# Fitting a nanobody to a Parcubacteria deaminase

The surface this nanobody covers combines the side of a helix with a neighbouring strand that runs out toward the target's C-terminus. It belongs to a CMP/dCMP-type deaminase domain-containing protein from an unclassified member of the Parcubacteria group.

Target sequence: MNKNRTARDFVIDIASRSPCRIRVAAVLSDNHGIFSWGWNHPAPDGSGVHAEEHAISRANRRRLKGSRLTVFGARRKNEAPVTARPCKDFCLLLALKYGIAVIEYGTKSGTWIVEKLGYVRAR

Starting nanobody: QVQLVESGGGPVEAGGSLRLSCAASGRTFSIALMAWFRQAPGKEREFLSVLKLADGSISIADSVKGRFTMSRDPAKITVYLQMNGLKPEDTAVYYCAALARRPSGSPRVRTYEVDWGQGTQVTVSS

This is the structural model for those sequences.
């Protein structure tokens, strides 16, 4: 019996918590398992909060370096997958800022794109 | 691979200004982001700013907004960090980083490398 969900399974499940027309969820994980997650939603001031930012803001900051960020999106009305990255550089910017090692995101065709960052030692 | 060379560091009095440069060479066509970080003794490396090469947009960390600005040379892959109103707490080694796409063997996998320069020391005296 598998007692741990994969990050991909978990992110698909939690996307339903988003109230947005396009539901997006993000999960942070490492070798010890899933340690944070989030979904897009409006802030109290009416601005939008990205799923990735929500997950990072709730995370233990010590675990972000070397972690995996898994992102999934779907349409609210029919649950059809969408390509979960609205801007390629946004996730890469977050990864560089926090030292995230792997980003993966679901596509509208139901496949996954994996982006791996190799951090070379400072010289 | 991308090689990065920082310059422009050194001693400066509080309230002064410095302009750091980072020149990129090698496989520069593959660079997606260039960034500045700093590391003070005994502290973790701190993100300062990032430039997206595709559209030229820049993001600056809140801690230095209003004092530091980032720019690029339009003719070559060189980025700058203009530092004004320097304070003793700005004393650190300043690092340039480049995030660059690497070839991968799979259409579902995109591989990037983050290359770092050797750093340039900035020392702000009061």
């Amino acid at each position: 019996m598998n007692k741990n969900r994969t990050a991909r399974d978990f992110v698909i499940d939690i996307a339903s918590r988003s109230p947005c027309r396009i539901r997006v969820a993000a999960v942070l994980s490492d070798n010890h398992g899933i340690f944070s997650w989030g979904w897009n939603h409006p802030a109290p001031d009416g601005s939008g909060v990205h799923a990735e930012e929500h997950a990072i803001s709730r995370a233990n900051r010590r675990r972000l370096k070397g972690s995996r960020l898994t992102v999934f999106g779907a349409r609210r009305k029919n649950e059809a997958p969408v390509t979960a990255r609205p801007c390629k550089d946004f996730c890469l910017l977050l990864a560089l800022k926090y030292g995230i090692a792997v980003i993966e995101y679901g596509t509208k065709s139901g496949t996954w794109i994996v982006e791996k960052l190799g951090y070379v030692r400072a010289r | 691979q991308v090689q990065l060379v920082e310059s422009g560091g050194g001693p400066v009095e509080a309230g002064g200004s410095l302009r750091l440069s980072c020149a990129a060479s090698g496989r520069t066509f593959s660079i997606a982001l260039m960034a500045w970080f700093r590391q003070a003794p005994g502290k973790e490396r701190e993100f300062l700013s990032v430039l997206k090469l595709a559209d030229g947009s820049i993001s600056i960390a809140d801690s230095v907004k209003g004092r530091f600005t980032m720019s690029r040379d339009p003719a070559k892959i060189t980025v700058y960090l203009q530092m004004n109103g320097l304070k003793p707490e700005d004393t650190a080694v300043y690092y340039c980083a480049a995030l660059a796409r690497r070839p991968s063997g799979s259409p579902r996998v995109r591989t990037y490398e983050v290359d770092w320069g050797q750093g340039t020391q900035v020392t702000v005296s009061s």

All structures and outcomes here are computed predictions, and none comes from an experiment. Residues are numbered sequentially along each chain, without an antibody numbering scheme.

At the start, the binder's CDR1, CDR2 and framework meet the target helix around Leu92, Leu93 and Leu96, while CDR3 lies along target residues Val114 to Val120. Each round mutates the best design so far, the incumbent, and is judged against it.

## Round 1: Position 109

The binder gets glutamine in place of Val109, a CDR3 residue that rests against target Lys116. The variant ranks lower. It docks differently, and Gln109 finds no lasting partner. Valine favors extended backbones, so it may help hold this stretch in shape.

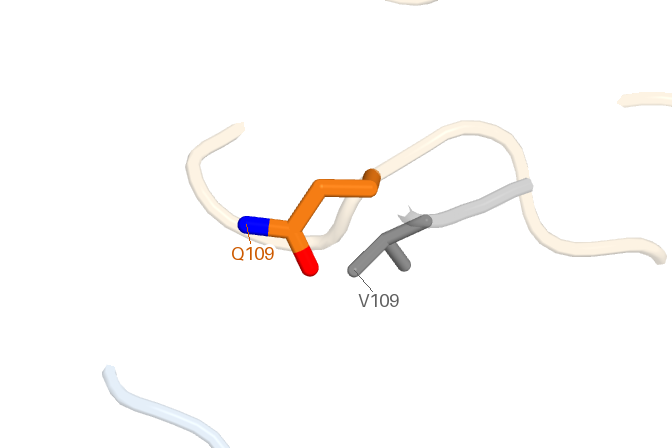
Glutamine (orange) in place of Val109 (gray), with the old binder laid onto the new pose and no target residue (blue in other close-ups) near enough to draw. Dashes in these pictures mark polar contacts in a single prediction; the description keeps to bonds found in a majority of the models.

## Round 2: Positions 50, 107 and 110

Isoleucine goes in place of CDR2's Val50, and glutamate in place of both Pro107 and Arg110 in CDR3. Val50 touches target Leu93, and Pro107 grazes target Ile113. Arg110 reaches widely across the target, with a salt bridge to Glu115, a hydrogen bond to Tyr105, packing against Ile113 and backbone bonds to Val114 and Lys116.

Predicted affinity falls sharply, and the model cannot settle on a pose. Repulsion between Glu110 and target Glu115 is a plausible cause, though the mutations are not tested separately.

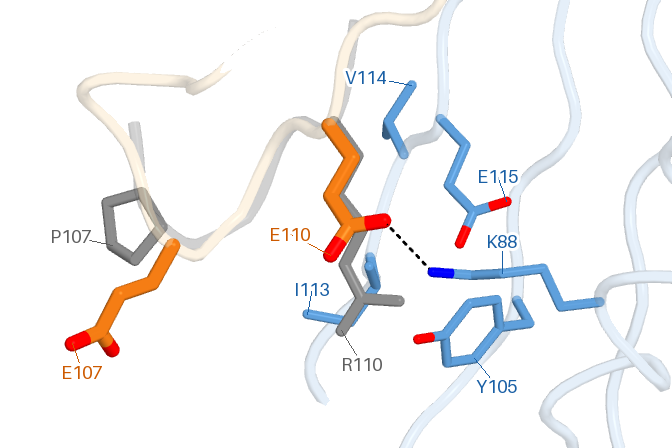
Glutamates in place of Arg110 and Pro107, with target Lys88, Tyr105, Ile113 and Glu115.

## Round 3: Positions 105, 108 and 111

CDR3 takes serine in place of Gly105, tyrosine in place of Arg108 and proline in place of Thr111. Gly105 has no regular contact, Arg108 pairs its backbone with target Val114, and Thr111 brushes target Lys116.

By the model, this design is less likely to bind. The pose changes, bringing Tyr108 to target Pro44 and leaving Ser105 and Pro111 without partners. Proline fits poorly in strands and may distort CDR3, but its effect is not isolated.

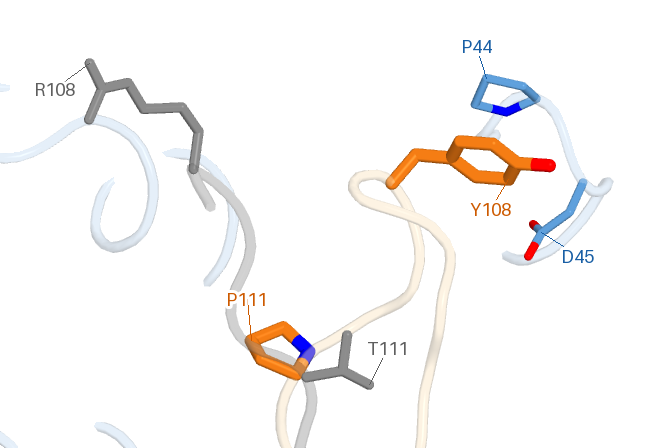
Tyrosine in place of Arg108 and proline in place of Thr111, with target Pro44 and Asp45 and the old binder laid onto the new pose.

## Round 4: Position 99

Tyrosine stands in place of Leu99, which sits at the base of CDR3 against target Leu92 and Leu117. The design is predicted to bind far worse, and no reliable pose emerges. This greasy spot probably lacks room for a rigid ring with a polar tip.

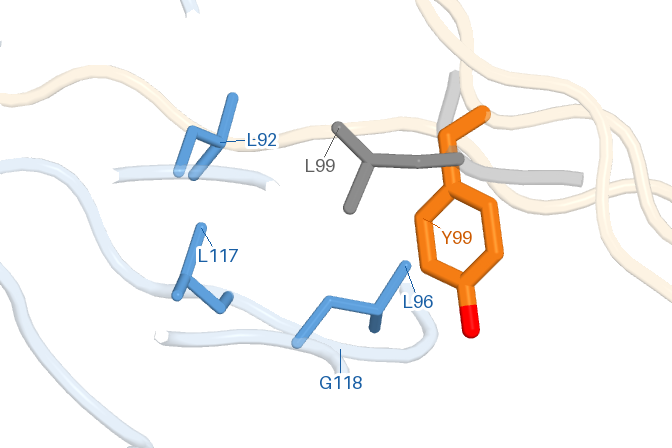
Tyrosine in place of Leu99, with target Leu92, Leu96, Leu117 and Gly118.

## Round 5: Positions 33, 108 and 110

This variant has valine in place of Leu33, histidine in place of Arg108 and leucine in place of Arg110. Leu33, in CDR1, covers target Leu92, Leu93 and Leu96, while both arginines pair with the target strand.

It ranks far lower. Val33 meets target Phe90 instead of the leucines. His108 and Leu110 keep their backbone bonds, but leucine cannot form the salt bridge to target Glu115 or the hydrogen bond to Tyr105. Framework Trp116 also releases target Ala122 and its bond to Val120. Poorer helix coverage and lost polar contacts may both contribute.

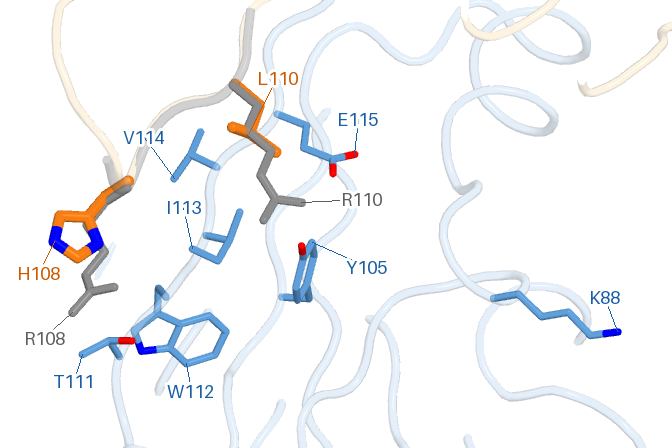
Leucine in place of Arg110 and histidine in place of Arg108, with target Tyr105, Ile113, Val114 and Glu115.

## Round 6: Positions 35, 108 and 114

The binder carries tyrosine in place of Ala35, lysine in place of Arg108 and leucine in place of Val114. Ala35, in CDR1, just reaches target Leu96, and Arg108 bonds to the strand. Binder Val114 nestles against target Leu96 and Tyr119, with backbone bonds to Gly118 and Val120.

The combination is predicted to weaken binding greatly and yields no trustworthy pose. Enlarging two residues beside target Leu96 could crowd the interface.

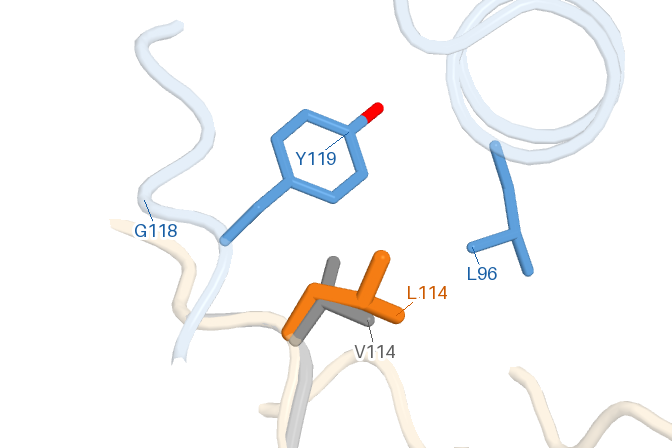
Leucine in place of binder Val114, laid onto the earlier pose, with target Leu96, Gly118 and Tyr119.

## Round 7: Positions 101, 108 and 111

CDR3 receives glutamine in place of Arg101, glutamate in place of Arg108 and aspartate in place of Thr111. Arg101 has no consistent partner, Arg108 bonds to the backbone of target Val114, and Thr111 skims target Lys116.

Predicted affinity holds about level, so the incumbent stays. Contacts at these positions are unchanged. Position 108 probably tolerates a charge reversal because its hydrogen bond uses the backbone.

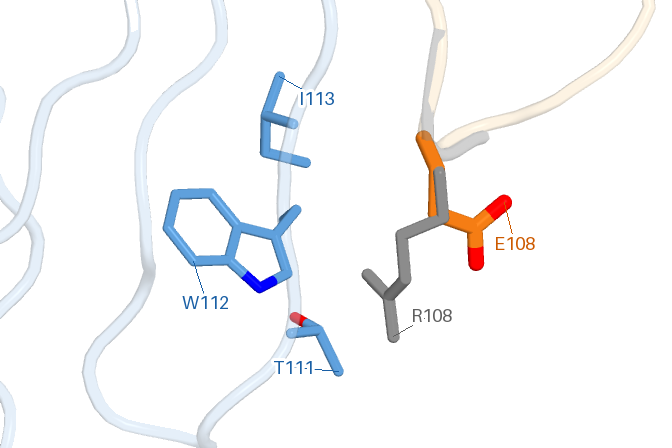
Glutamate in place of Arg108, with target Thr111, Trp112 and Ile113.

## Round 8: Position 114

Serine goes in place of binder Val114, whose side chain contacts target Leu96 and Tyr119. The model finds this variant much less likely to bind. It adopts another pose, with Ser114 bonding to the backbone of target Asp89 and touching Leu93. A small polar group apparently cannot replace valine's hydrophobic fit between helix and strand.

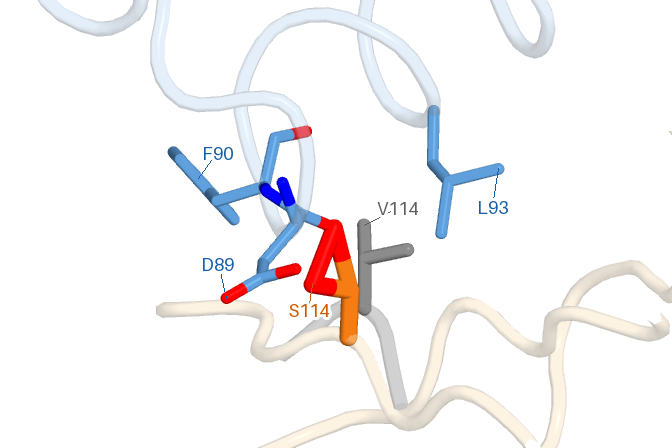
Serine in place of binder Val114, with target Asp89, Phe90 and Leu93 and the old binder laid onto the new pose.

## Round 9: Position 33

CDR1 takes tyrosine in place of Leu33, which spans the target helix's leucines. Predicted affinity falls. Tyr33 hydrogen-bonds to target Asp89 and keeps Leu92, but gives up Leu93 and Leu96. The pose shifts, and binder Val114 and Trp116 lose their hydrogen bonds to target Val120. The larger ring seems to gain a local bond at the expense of the wider fit.

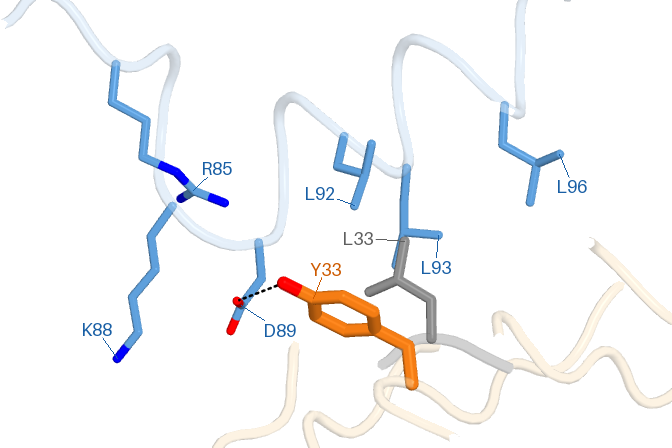
Tyrosine in place of Leu33, with target Asp89, Leu92, Leu93 and Leu96.

## Round 10: Positions 108, 109 and 115

The mutations are phenylalanine in place of Arg108, isoleucine in place of Val109 and alanine in place of Asp115. The old CDR3 residues meet target Val114, Lys116 and, faintly, Val120, respectively.

The variant ranks about the same and is set aside. Phe108 keeps the backbone bond and leans on target Thr111, Ile109 trades target Lys116 for a glancing touch on Val114, and Ala115 makes no lasting contact. Small gains and losses may cancel.

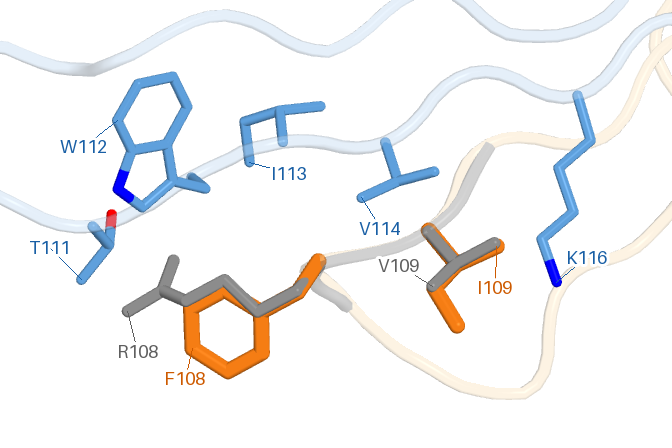
Phenylalanine in place of Arg108 and isoleucine in place of Val109, with target Thr111, Val114 and Lys116.

## Round 11: Positions 58, 101 and 109

Threonine comes in place of CDR2's Ile58, proline in place of Arg101 and glutamate in place of Val109. Of the old residues, only Val109 steadily touches the target, at Lys116.

The design is predicted to bind about as well as the incumbent, which remains. Glu109 keeps that contact and adds a salt bridge, perhaps worth little because water competes for surface charges.

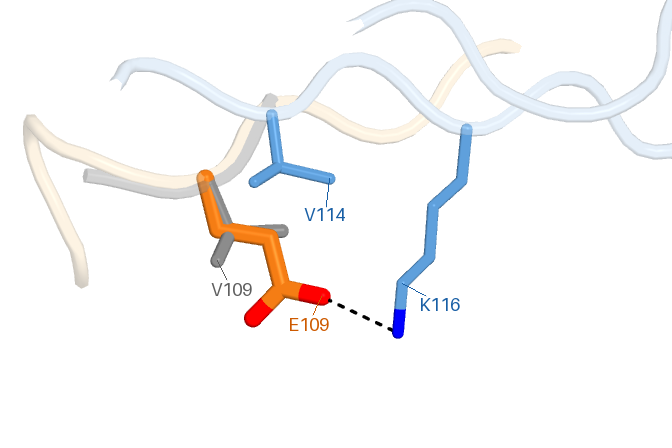
Glutamate in place of Val109, with target Val114 and Lys116.

## Round 12: Position 52

CDR2 gets histidine in place of Lys52, which lies against target Asp89. Predicted affinity barely moves, and the mutation is dropped. His52 touches target Lys88, which also forms a salt bridge with binder Asp55. The framework gains helix contacts, but its Trp116 loses the bond to target Val120, suggesting an even trade.

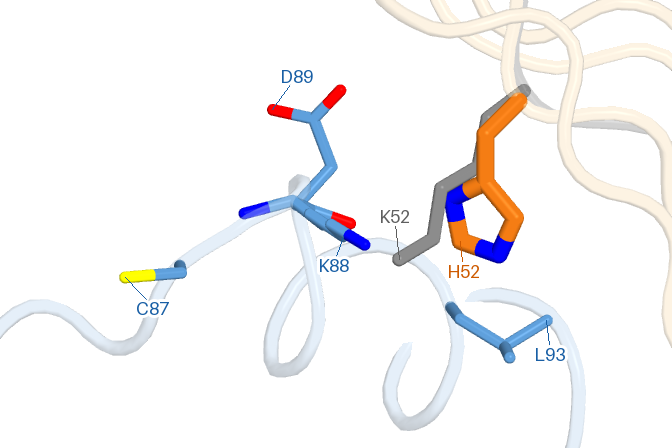
Histidine in place of Lys52, with target Cys87, Lys88, Asp89 and Leu93.

## Round 13: Position 32

Valine goes in place of Ala32, a CDR1 residue with no persistent target contact. The design ranks higher and becomes the incumbent. Val32 reaches target Asp89, and binder Tyr112 gains a hydrogen bond to target Glu115. The modest extra bulk may fill space beside the helix without displacing its neighbours.

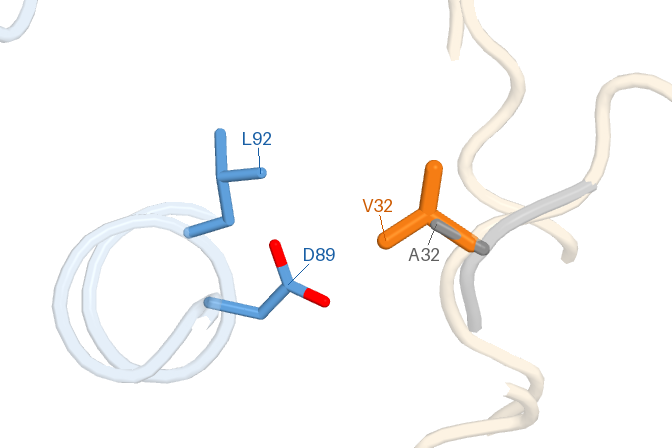
Valine in place of Ala32, with target Asp89 and Leu92.

## Round 14: Position 108

With Val32 carried forward, the binder takes tyrosine in place of Arg108, which now touches target Thr111 as well as bonding to Val114. The ranking is essentially unchanged, so arginine stays. Tyrosine makes the same contacts, again suggesting that the side chain matters little here.

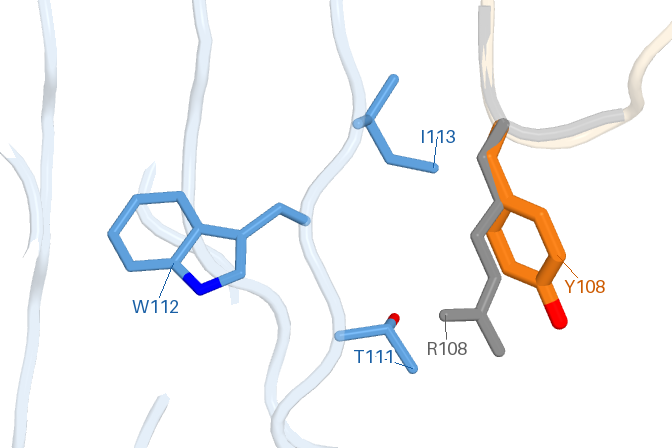
Tyrosine in place of Arg108, with target Thr111, Trp112 and Ile113.

## Round 15: Position 113

CDR3 receives serine in place of Glu113, which in this incumbent rests on target Gly118. By the model, binding is about as likely as before, and the incumbent holds. Ser113 only grazes that glycine, and binder Trp116 loses its packing against target Val120. Neither contact appears decisive.

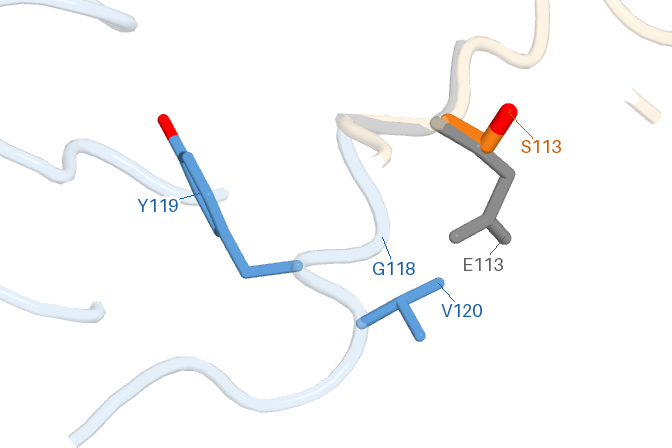
Serine in place of Glu113, with target Gly118, Tyr119 and Val120.

## Round 16: Position 35

The sole mutation is tyrosine in place of Ala35, whose methyl group lightly touches target Leu96. Predicted affinity falls steeply, leaving no convincing pose. There is probably too little space against the helix for a ring, which could also account for round 6.

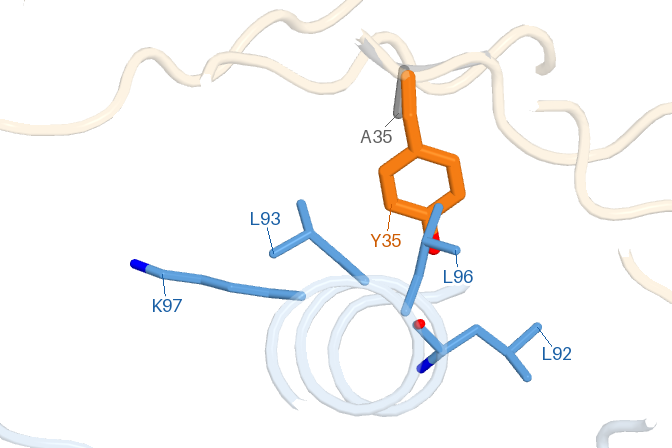
Tyrosine in place of Ala35, laid onto the earlier pose, with target Leu92, Leu93, Leu96 and Lys97.

## Round 17: Position 109

Glutamate appears on its own in place of Val109, the neighbour of target Lys116. It is predicted to weaken binding and is not kept. The salt bridge forms again, but binder Arg110 leaves target Ile113, Trp116 loses its bond to target Val120, and Leu99 swaps target Leu92 for Leu96. These disturbances may outweigh the new charge pair. Round 11 had different residues elsewhere, so the cost seems to depend on context.

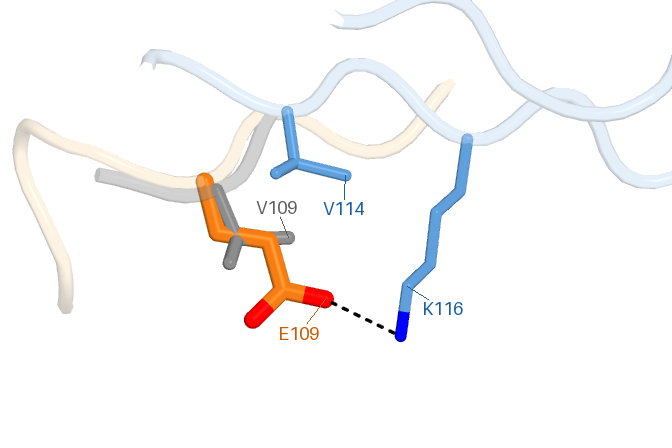
Glutamate in place of Val109, alongside target Val114 and Lys116.

## Round 18: Positions 29, 108 and 111

The binder gets glycine in place of Phe29 and tyrosine in place of both Arg108 and Thr111. Phe29, in CDR1, has no stable contact. Arg108 meets target Thr111 and Val114, while the binder's own Thr111 brushes target Lys116.

This variant is predicted to bind better and takes over as incumbent. Tyr111 lies against target Lys116, Tyr108 preserves arginine's contacts, and Gly29 has no partner. Binder Leu99 and Trp116 lose packing against target Leu92 and Val120, respectively. An aromatic ring along lysine's long chain is a plausible gain, and Tyr108 alone was neutral, but Gly29 could also help by reshaping CDR1.

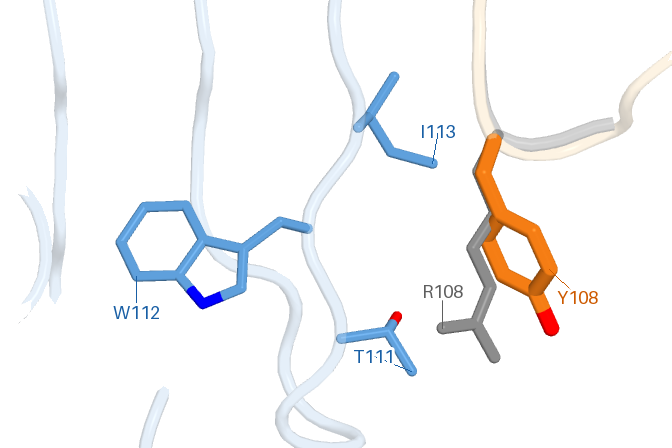
Tyrosine in place of Arg108, beside target Thr111, Trp112 and Ile113.

## What this target wants from a binder

The best design comes from round 18 and carries Gly29, Val32, Tyr108 and Tyr111. It ranks far higher than the start, and its interface is modelled with confidence.

Final sequence: QVQLVESGGGPVEAGGSLRLSCAASGRTGSIVLMAWFRQAPGKEREFLSVLKLADGSISIADSVKGRFTMSRDPAKITVYLQMNGLKPEDTAVYYCAALARRPSGSPYVRYYEVDWGQGTQVTVSS

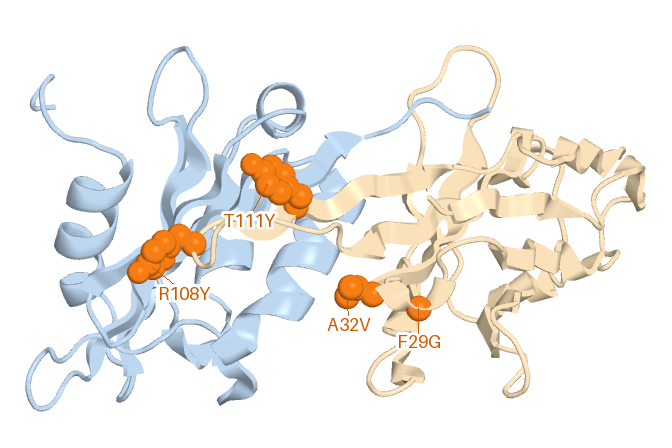
The final complex, with the target pale blue, the binder pale orange and side chains that differ from the start as orange spheres.

Along the target strand, the predictions favor an extended CDR3 that pairs through the backbones of binder residues 108, 110, 112 and 114, followed by Trp116 bonding to target Val120. Arginine suits position 110, where it reaches target Tyr105 and Glu115, although its replacements were only tried alongside other mutations. Binder Tyr112, never mutated, links the strand to the helix. Valine is the safest choice at 109, while 108 accepts charged or aromatic side chains.

Over the helix, they favor closely sized hydrophobic binder residues: Leu33, Leu99, Val114 and a small Ala35, with Phe37, Phe47 and Val50 completing the patch. Predicted gains come at the margins, from valine at 32 and from the combination that sets Tyr111 against target Lys116.

The predictions argue against tyrosine at binder positions 33, 35 and 99, serine at 114 and, less certainly, glutamate at 110 or proline at 111. They also favor preserving the fit across both helix and strand over adding a hydrogen bond or salt bridge that disturbs it.